Researcher: The target is Immunity protein 26 from Rhodobacterales, with this sequence: MFHMRCIRYGQKINLRAQRGLPTKRQRWQAGALVEIPLGENCWAYGQLGEEYVVAVFEGCFSVPPSIEDIIHLPILFKSFVYQDVISKGYWLKIGRVEPRSDVLHEEYRFMQDTNTGALSLYHSEFEDQNWKQPALLSECLGLECVAVWEAGHVEDRIIATRDGRKCKWASSLAIDLSTVPAHQNDVH

The starting minibinder is: MAAIIEAQEKQRERIEEILERVAEERGIELGARNSSKALTPKELVELLAEQGIEARVKNGVLIFTASVKNENGNTMSHTSPLGAVEDLIVRDD

In silico complex, binder last:
């Protein structure tokens, strides 16, 4: 009997086969460096932060860079990810160093209510207001959506960015301009 | 924050279980695209809504929402992609 993952035709089912599996069950640790398989003898790298955030670094590599080289790469983007990215070994931990301050820095993100179109900012400073504050469209432009990403979707995003294409997962999370309420639509 | 991530993970698993059951019940072959036995995107969203799952198709991707209540009773929600509809048990309208 096939499982749900099999109905996701075209998914990268054996991504871990490129480097082999970790010898022990991996756990989330802030500061851990991860190797992200992109397929076709290509890898990206990132550092785990707090609260299930990963900072994905610039660059696609066919030859593994040293830890010293990795820790100086610019951040391409930061994303919340499911913990199975680490616990199931989709990304291999290859070392651990003190987390960079920019990796730990909490970015503002946006939310858009799927029913009303209403925009909010998301940030811990709004913890007493359920982590969100209503926001104008102009305040949300350029921000990441509050979303949780699967390993394969992050990998697709890295590849799309390298190739100068739109990432369909990122596009699915873009602000729907047609539903933004008039009182929040301050950009024309 | 850990609680909303966990809620999103559980909701993803719940949706996956529902889709697996539908595929089995309808005899949809693994990897078949646009099967005449598959749901339309509208039918998929309606099925998930019947199960109490908020979901929508946007730009060819099924996105879904999970929520958790904090200690004050306020609801916090995330919306995340599951997969492209063409790769799920879905057919064109």
């Amino acid at each position: 009997m096939f499982h749900m993952r099999c109905i996701r035709y075209g998914q990268k089912i054996n991504l871990r086969a490129q480097r082999g599996l970790p010898t022990k069950r991996q756990r989330w640790q802030a500061g851990a460096l991860v190797e992200i398989p992109l397929g076709e003898n290509c890898w990206a790298y990132g550092q785990l932060g707090e609260e299930y955030v990963v900072a994905v670094f610039e660059g696609c590599f066919s030859v593994p860079p040293s830890i010293e080289d990795i820790i100086h790469l610019p951040i391409l983007f930061k994303s919340f990810v499911y913990q199975d990215v680490i616990s199931k070994g989709y990304w291999l931990k290859i070392g651990r160093v003190e987390p960079r301050s920019d990796v730990l820095h909490e970015e503002y993100r946006f939310m858009q209510d799927t029913n009303t179109g209403a925009l909010s900012l998301y940030h811990s400073e709004f913890e007493d207001q359920n982590w969100k504050q209503p926001a104008l469209l102009s305040e949300c432009l350029g921000l990441e959506c509050v979303a949780v990403w699967e390993a394969g979707h992050v990998e697709d995003r890295i590849i799309a960015t390298r190739d100068g294409r739109k990432c369909k997962w990122a596009s699915s999370l873009a602000i729907d301009l047609s539903t933004v309420p008039a009182h929040q639509n301050d950009v024309h | 924050m850990a609680a909303i991530i966990e809620a999103q993970e559980k909701q993803r698993e719940r949706i996956e279980e529902i889709l697996e059951r539908v595929a089995e019940e309808r005899g949809i072959e693994l990897g078949a695209r646009n099967s005449s036995k598959a749901l339309t995107p509208k039918e998929l969203v309606e099925l998930l809504a019947e199960q109490g799952i908020e979901a929508r198709v946007k730009n060819g991707v099924l996105i879904f929402t999970a929520s958790v209540k904090n200690e004050n009773g306020n609801t916090m929600s995330h919306t995340s992609p599951l997969g492209a509809v063409e790769d799920l048990i879905v057919r064109d309208d």

Modeller: None of these binders has been made or tested, so every structure and binding effect is a prediction.

Researcher: The first variant is R12I+L82I. Binder R12 lies against target Y82 and forms salt bridges with D84 and E150, while binder L82 touches target R8. What happens?

Modeller: The pair is predicted to diminish binding. I12 keeps the Y82 contact but cannot pair with acids, and I82 only grazes target E150 and H153. Losing the salt bridges with little in return may be the cost, though either change could contribute.

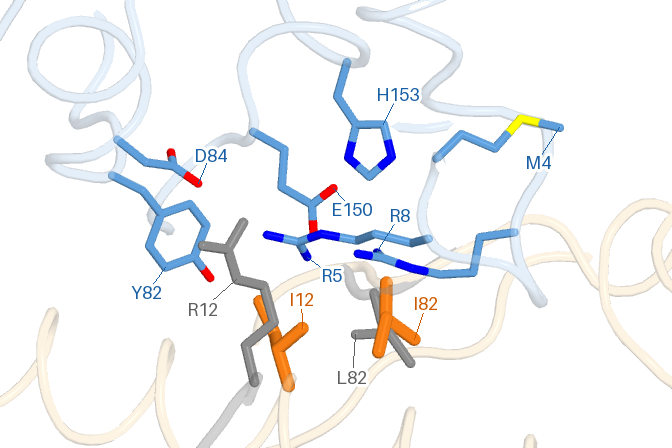
R12I+L82I near target Y82, D84 and E150, with old side chains gray, new ones orange and target residues blue. Each close-up shows one of several predicted models, with close polar atoms joined by dashes; the text counts only contacts that most of the models share.

Researcher: And E16Q+I63T? E16, on the first helix, pairs with target R8 but sits near acidic E150. I63 brushes target S172.

Modeller: That is expected to hurt. Q16 only skims E150, and T63 remains marginal at S172. The lost attraction to R8 may outweigh any relief from repulsion.

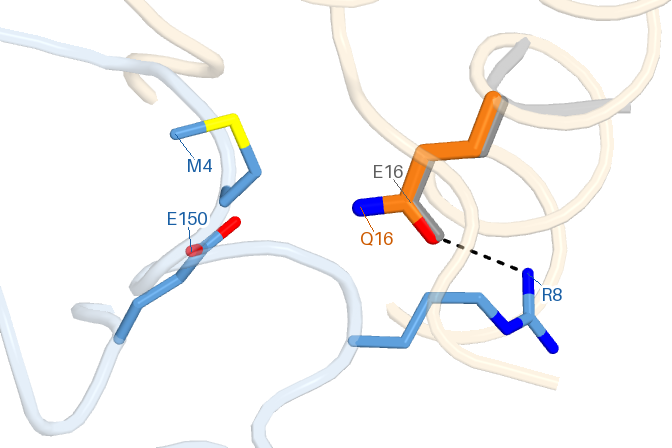
E16Q beside target R8 and E150.

Researcher: What about E9D? This helix glutamate rests on target Y82, close to the negative charge of D84.

Modeller: It is a predicted gain and becomes the current lead. D9 still touches Y82, and binder R12 now also packs against target E150. The shorter side chain may fit better beside the tyrosine.

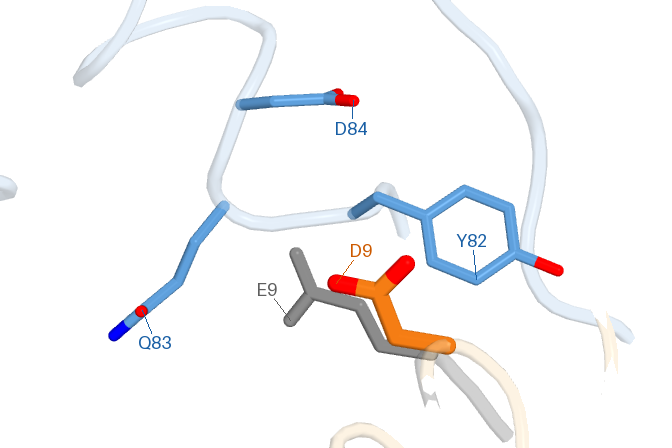
E9D with target Y82, Q83 and D84.

Researcher: Then D9N, replacing that aspartate on target Y82 with its amide?

Modeller: Predicted binding holds steady, so D9 stays. N9 touches Y82 too, suggesting that length matters more here than charge.

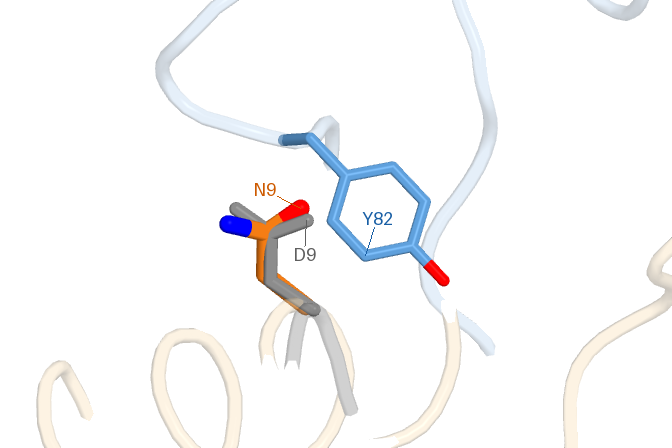
D9N beside target Y82.

Researcher: Next is K58R+G83A, both in strands. K58 contacts target S172 and hydrogen-bonds to the A174 backbone. G83 sits at the fringe of target H153 and W169.

Modeller: Together they are predicted to boost binding, and both enter the current lead. R58 hydrogen-bonds to the backbone of target S172, A174 and I175 and lies against D176, while A83 lightly touches R8 and W169. Arginine offers more donors and alanine may stiffen the strand, but their effects aren't separated.

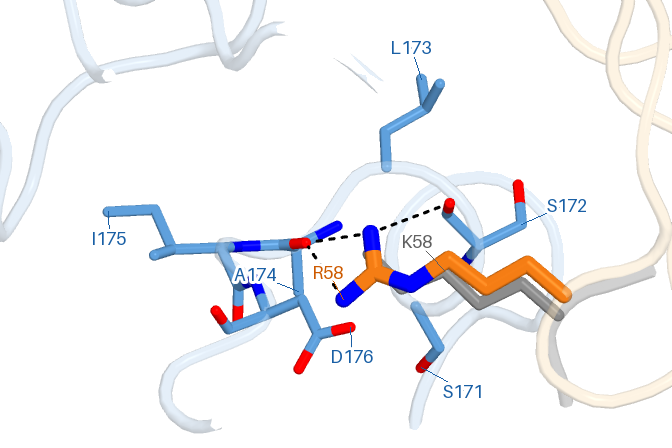
K58R along target residues S171 to D176.

Researcher: How about I28V+N70D+M76I+H78S? I28 and N70 hardly reach target Y9 and N130, respectively. M76 sits on target Y122 and W131, and H78 on V146.

Modeller: The set is expected to help, and all four are carried forward. The binder shifts position. V28 has no stable contact, and D70 hydrogen-bonds to target W131 despite nearby E127. I76 and S78 keep their predecessors' partners. Isoleucine suits both a strand and an aromatic surface, but no single change can take the credit.

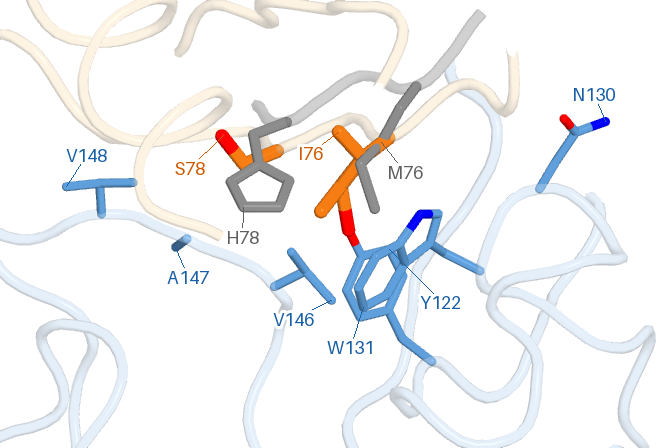
M76I+H78S with target Y122, W131 and V146.

Researcher: What does M1S do? The terminal methionine nestles against target E51, F80 and Y122.

Modeller: It makes no predicted difference, and M1 stays. S1 makes backbone hydrogen bonds to E51 and Y122 and touches target W131, while binder E6 bonds to target Y52. Polar contacts may make up for the lost packing.

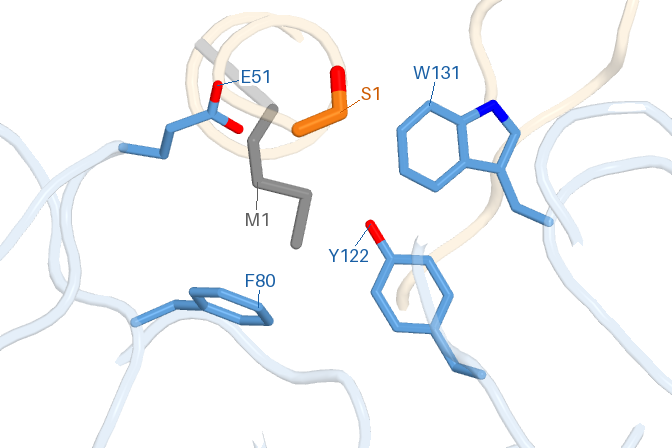
M1S among target E51, F80, Y122 and W131.

Researcher: And R58K? In the current lead, R58 touches target S172 and D176 and bonds to the A174 backbone.

Modeller: The predicted effect is neutral, so arginine remains. Lysine loses D176 but keeps the other two contacts. Either long, basic residue seems adequate, which cautions against crediting R58 alone for the earlier predicted gain.

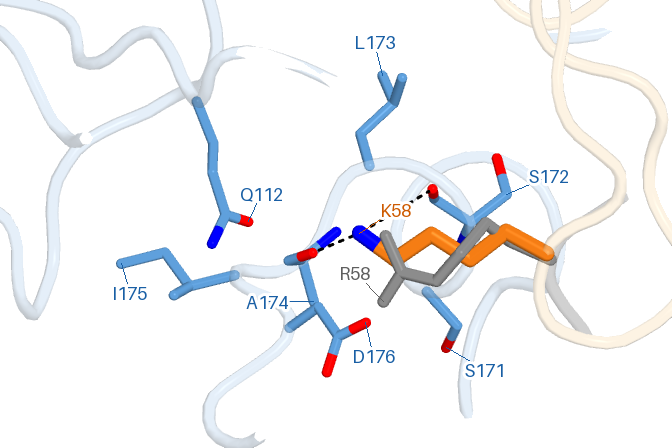
R58K near target S172, A174 and D176.

Researcher: N59, in a loop, hydrogen-bonds to the backbone of target S171. What about N59D?

Modeller: Expected binding is unchanged, and N59 is kept. Aspartate lacks the amide donor and merely brushes S171, so that bond appears dispensable.

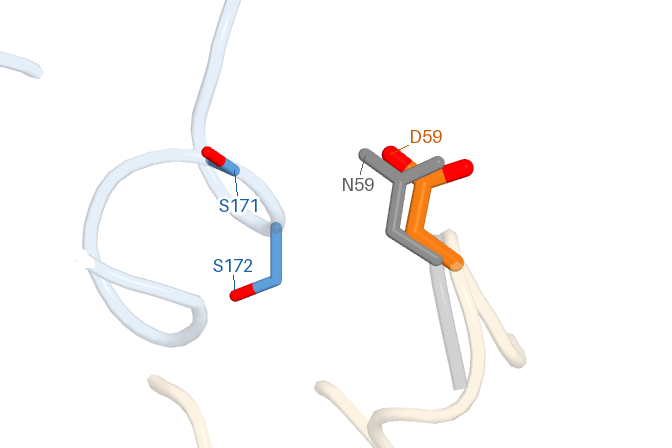
N59D beside target S171 and S172.

Researcher: Now I5V+N72R. Helix residue I5 packs against target Y52 and V148, and loop residue N72 just reaches target E127.

Modeller: Neither gain nor loss is predicted, so neither change is adopted. V5 keeps both partners and adds target F80, while R72 forms a salt bridge with target D128. A loop salt bridge may add little because it competes with water.

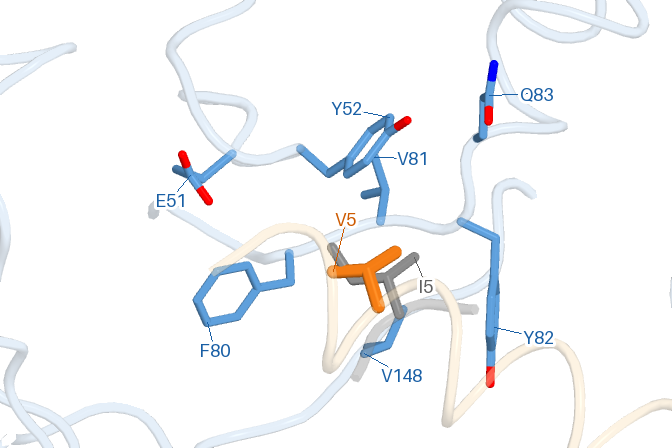
I5V with target Y52, F80 and V148.

Researcher: What of F64L? This strand phenylalanine makes only slight contact with target Y82.

Modeller: Here there is a predicted loss. L64 has no lasting target contact. Binder M1 loses target E51 and Y122, and binder Q8 loses V148. Perhaps the ring supports the fold that positions the first helix, since its own contact explains little.

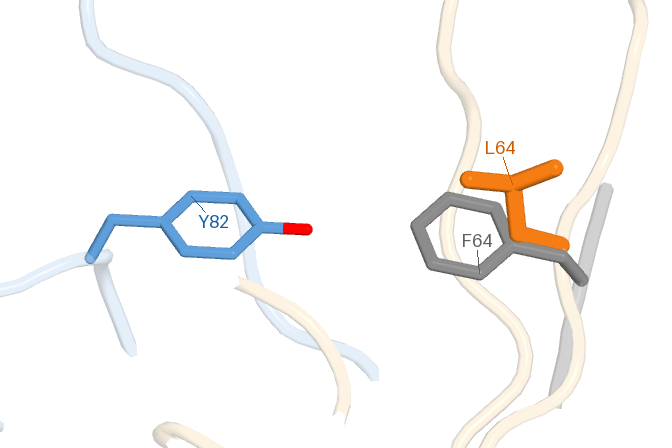
F64L near target Y82.

Researcher: And E16I+I76Q? E16 now packs against target Y9 and hydrogen-bonds to it, while I76 covers target Y122 and W131.

Modeller: The combination is expected to hurt. I16 touches target Y9 and I13 but has no side-chain hydrogen bond. Q76 keeps Y122 and bonds to the target's N130 backbone, but loses W131. Either the missing bond at 16 or the poorer aromatic packing at 76 could be responsible.

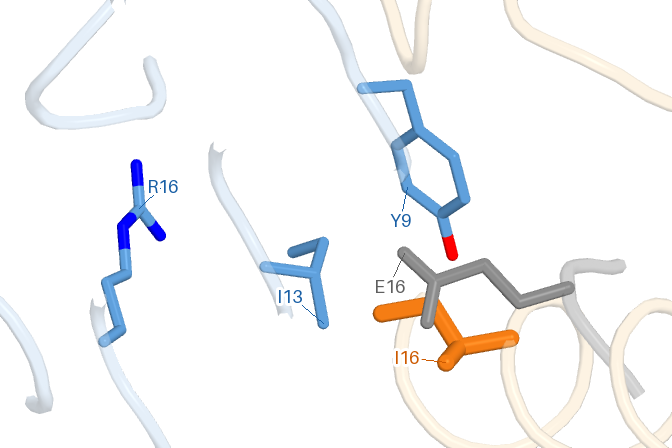
E16I with target Y9, I13 and R16.

Researcher: Next comes E29R+R56K+P81G+L82V. E29 has no consistent contact, and R56 hydrogen-bonds to target N115 and the T114 backbone. P81 packs against target H153, W169 and L173, and L82 against target Y9.

Modeller: These are predicted to diminish binding. The binder shifts, R29 finds no regular partner, and K56 only grazes T114. G81 leaves the proline's patch, where V82 takes over W169 and L173. Losing proline's rigid ring or arginine's hydrogen bonds could explain it, but neither is isolated.

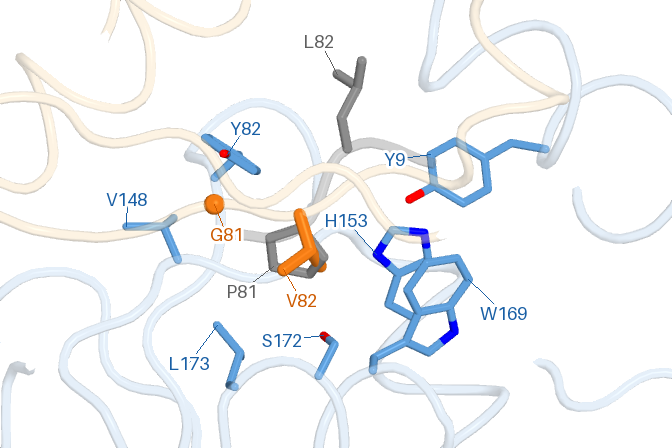
P81G+L82V with target Y9, H153, W169 and L173.

Researcher: What about R12W? R12 still lies on target Y82 and pairs with D84 and E150.

Modeller: Predicted binding is about level, and R12 stays. Tryptophan spreads across target L15, R16, Y82, E150 and H153, and binder D9 gains a salt bridge with target R16. Broad packing apparently can replace arginine's charge pairs, something the smaller isoleucine may have been unable to do.

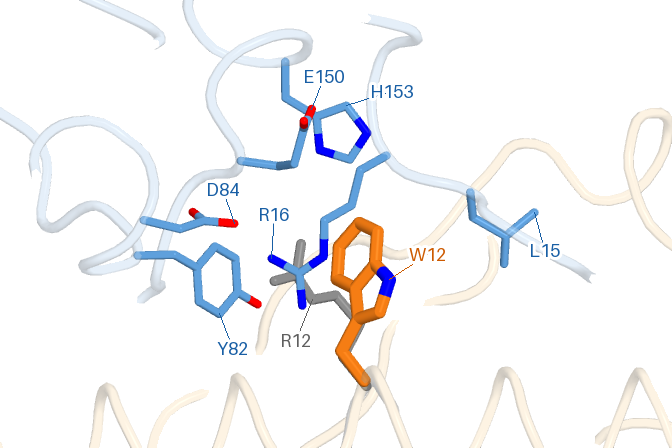
R12W among target L15, R16, Y82, E150 and H153.

Researcher: And E54Q? This loop glutamate hydrogen-bonds to target T114.

Modeller: It is expected to leave binding as it is, so E54 remains. Glutamine keeps the bond, suggesting that the charge is unnecessary.

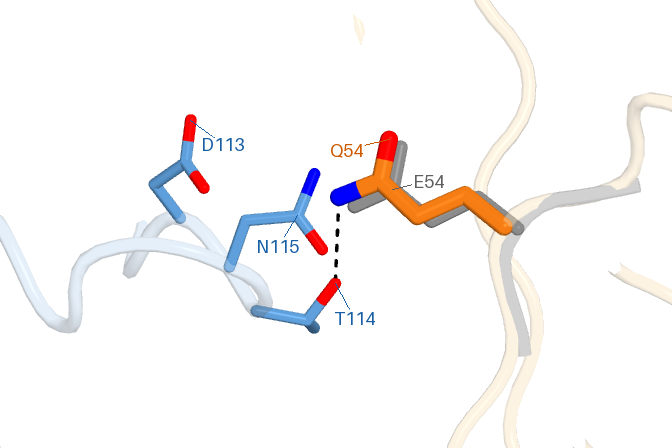
E54Q beside target D113, T114 and N115.

Researcher: Which design comes out best?

Modeller: The one carrying E9D+I28V+K58R+N70D+M76I+H78S+G83A. It is predicted to bind far better than the start, with a confidently modelled interface. Its sequence is: MAAIIEAQDKQRERIEEILERVAEERGVELGARNSSKALTPKELVELLAEQGIEARVRNGVLIFTASVKDENGNTISSTSPLAAVEDLIVRDD

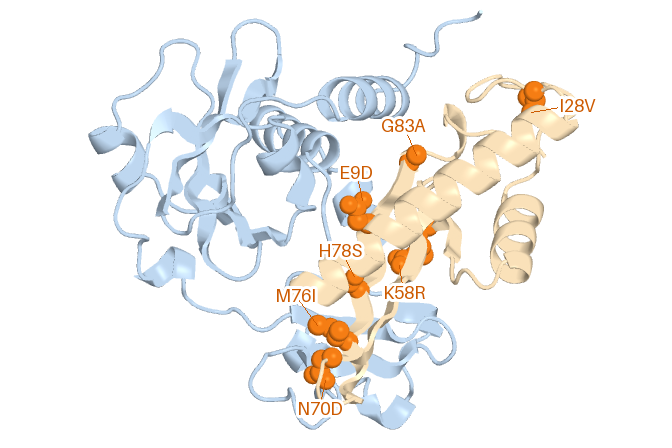
The final complex, with the target pale blue, the binder pale orange and side chains that differ from the start as orange spheres.

Researcher: So what does this target want from a binder?

Modeller: The predictions favor a helix over target Y52, Y82 and V148, with a branched hydrophobic residue at binder position 5 and a short polar one at 9. Position 12 suits arginine facing target D84 and E150, or a broad tryptophan.

On the binder's strands, they favor hydrophobic packing from 76 onto target Y122 and W131, and from V61 and P81 around target W169. Binder T75, T79 and S80 add hydrogen bonds involving the backbone at target N130, V146 and V148. Position 58 takes either arginine or lysine, and 1, 54 and 59 tolerate the polar replacements tried.

Avoid shrinking F64 to leucine, however minor its contact looks. It also seems safer to keep E16, R56, I76, P81 and L82 and to avoid isoleucine at 12, although those predicted losses all come from combined changes.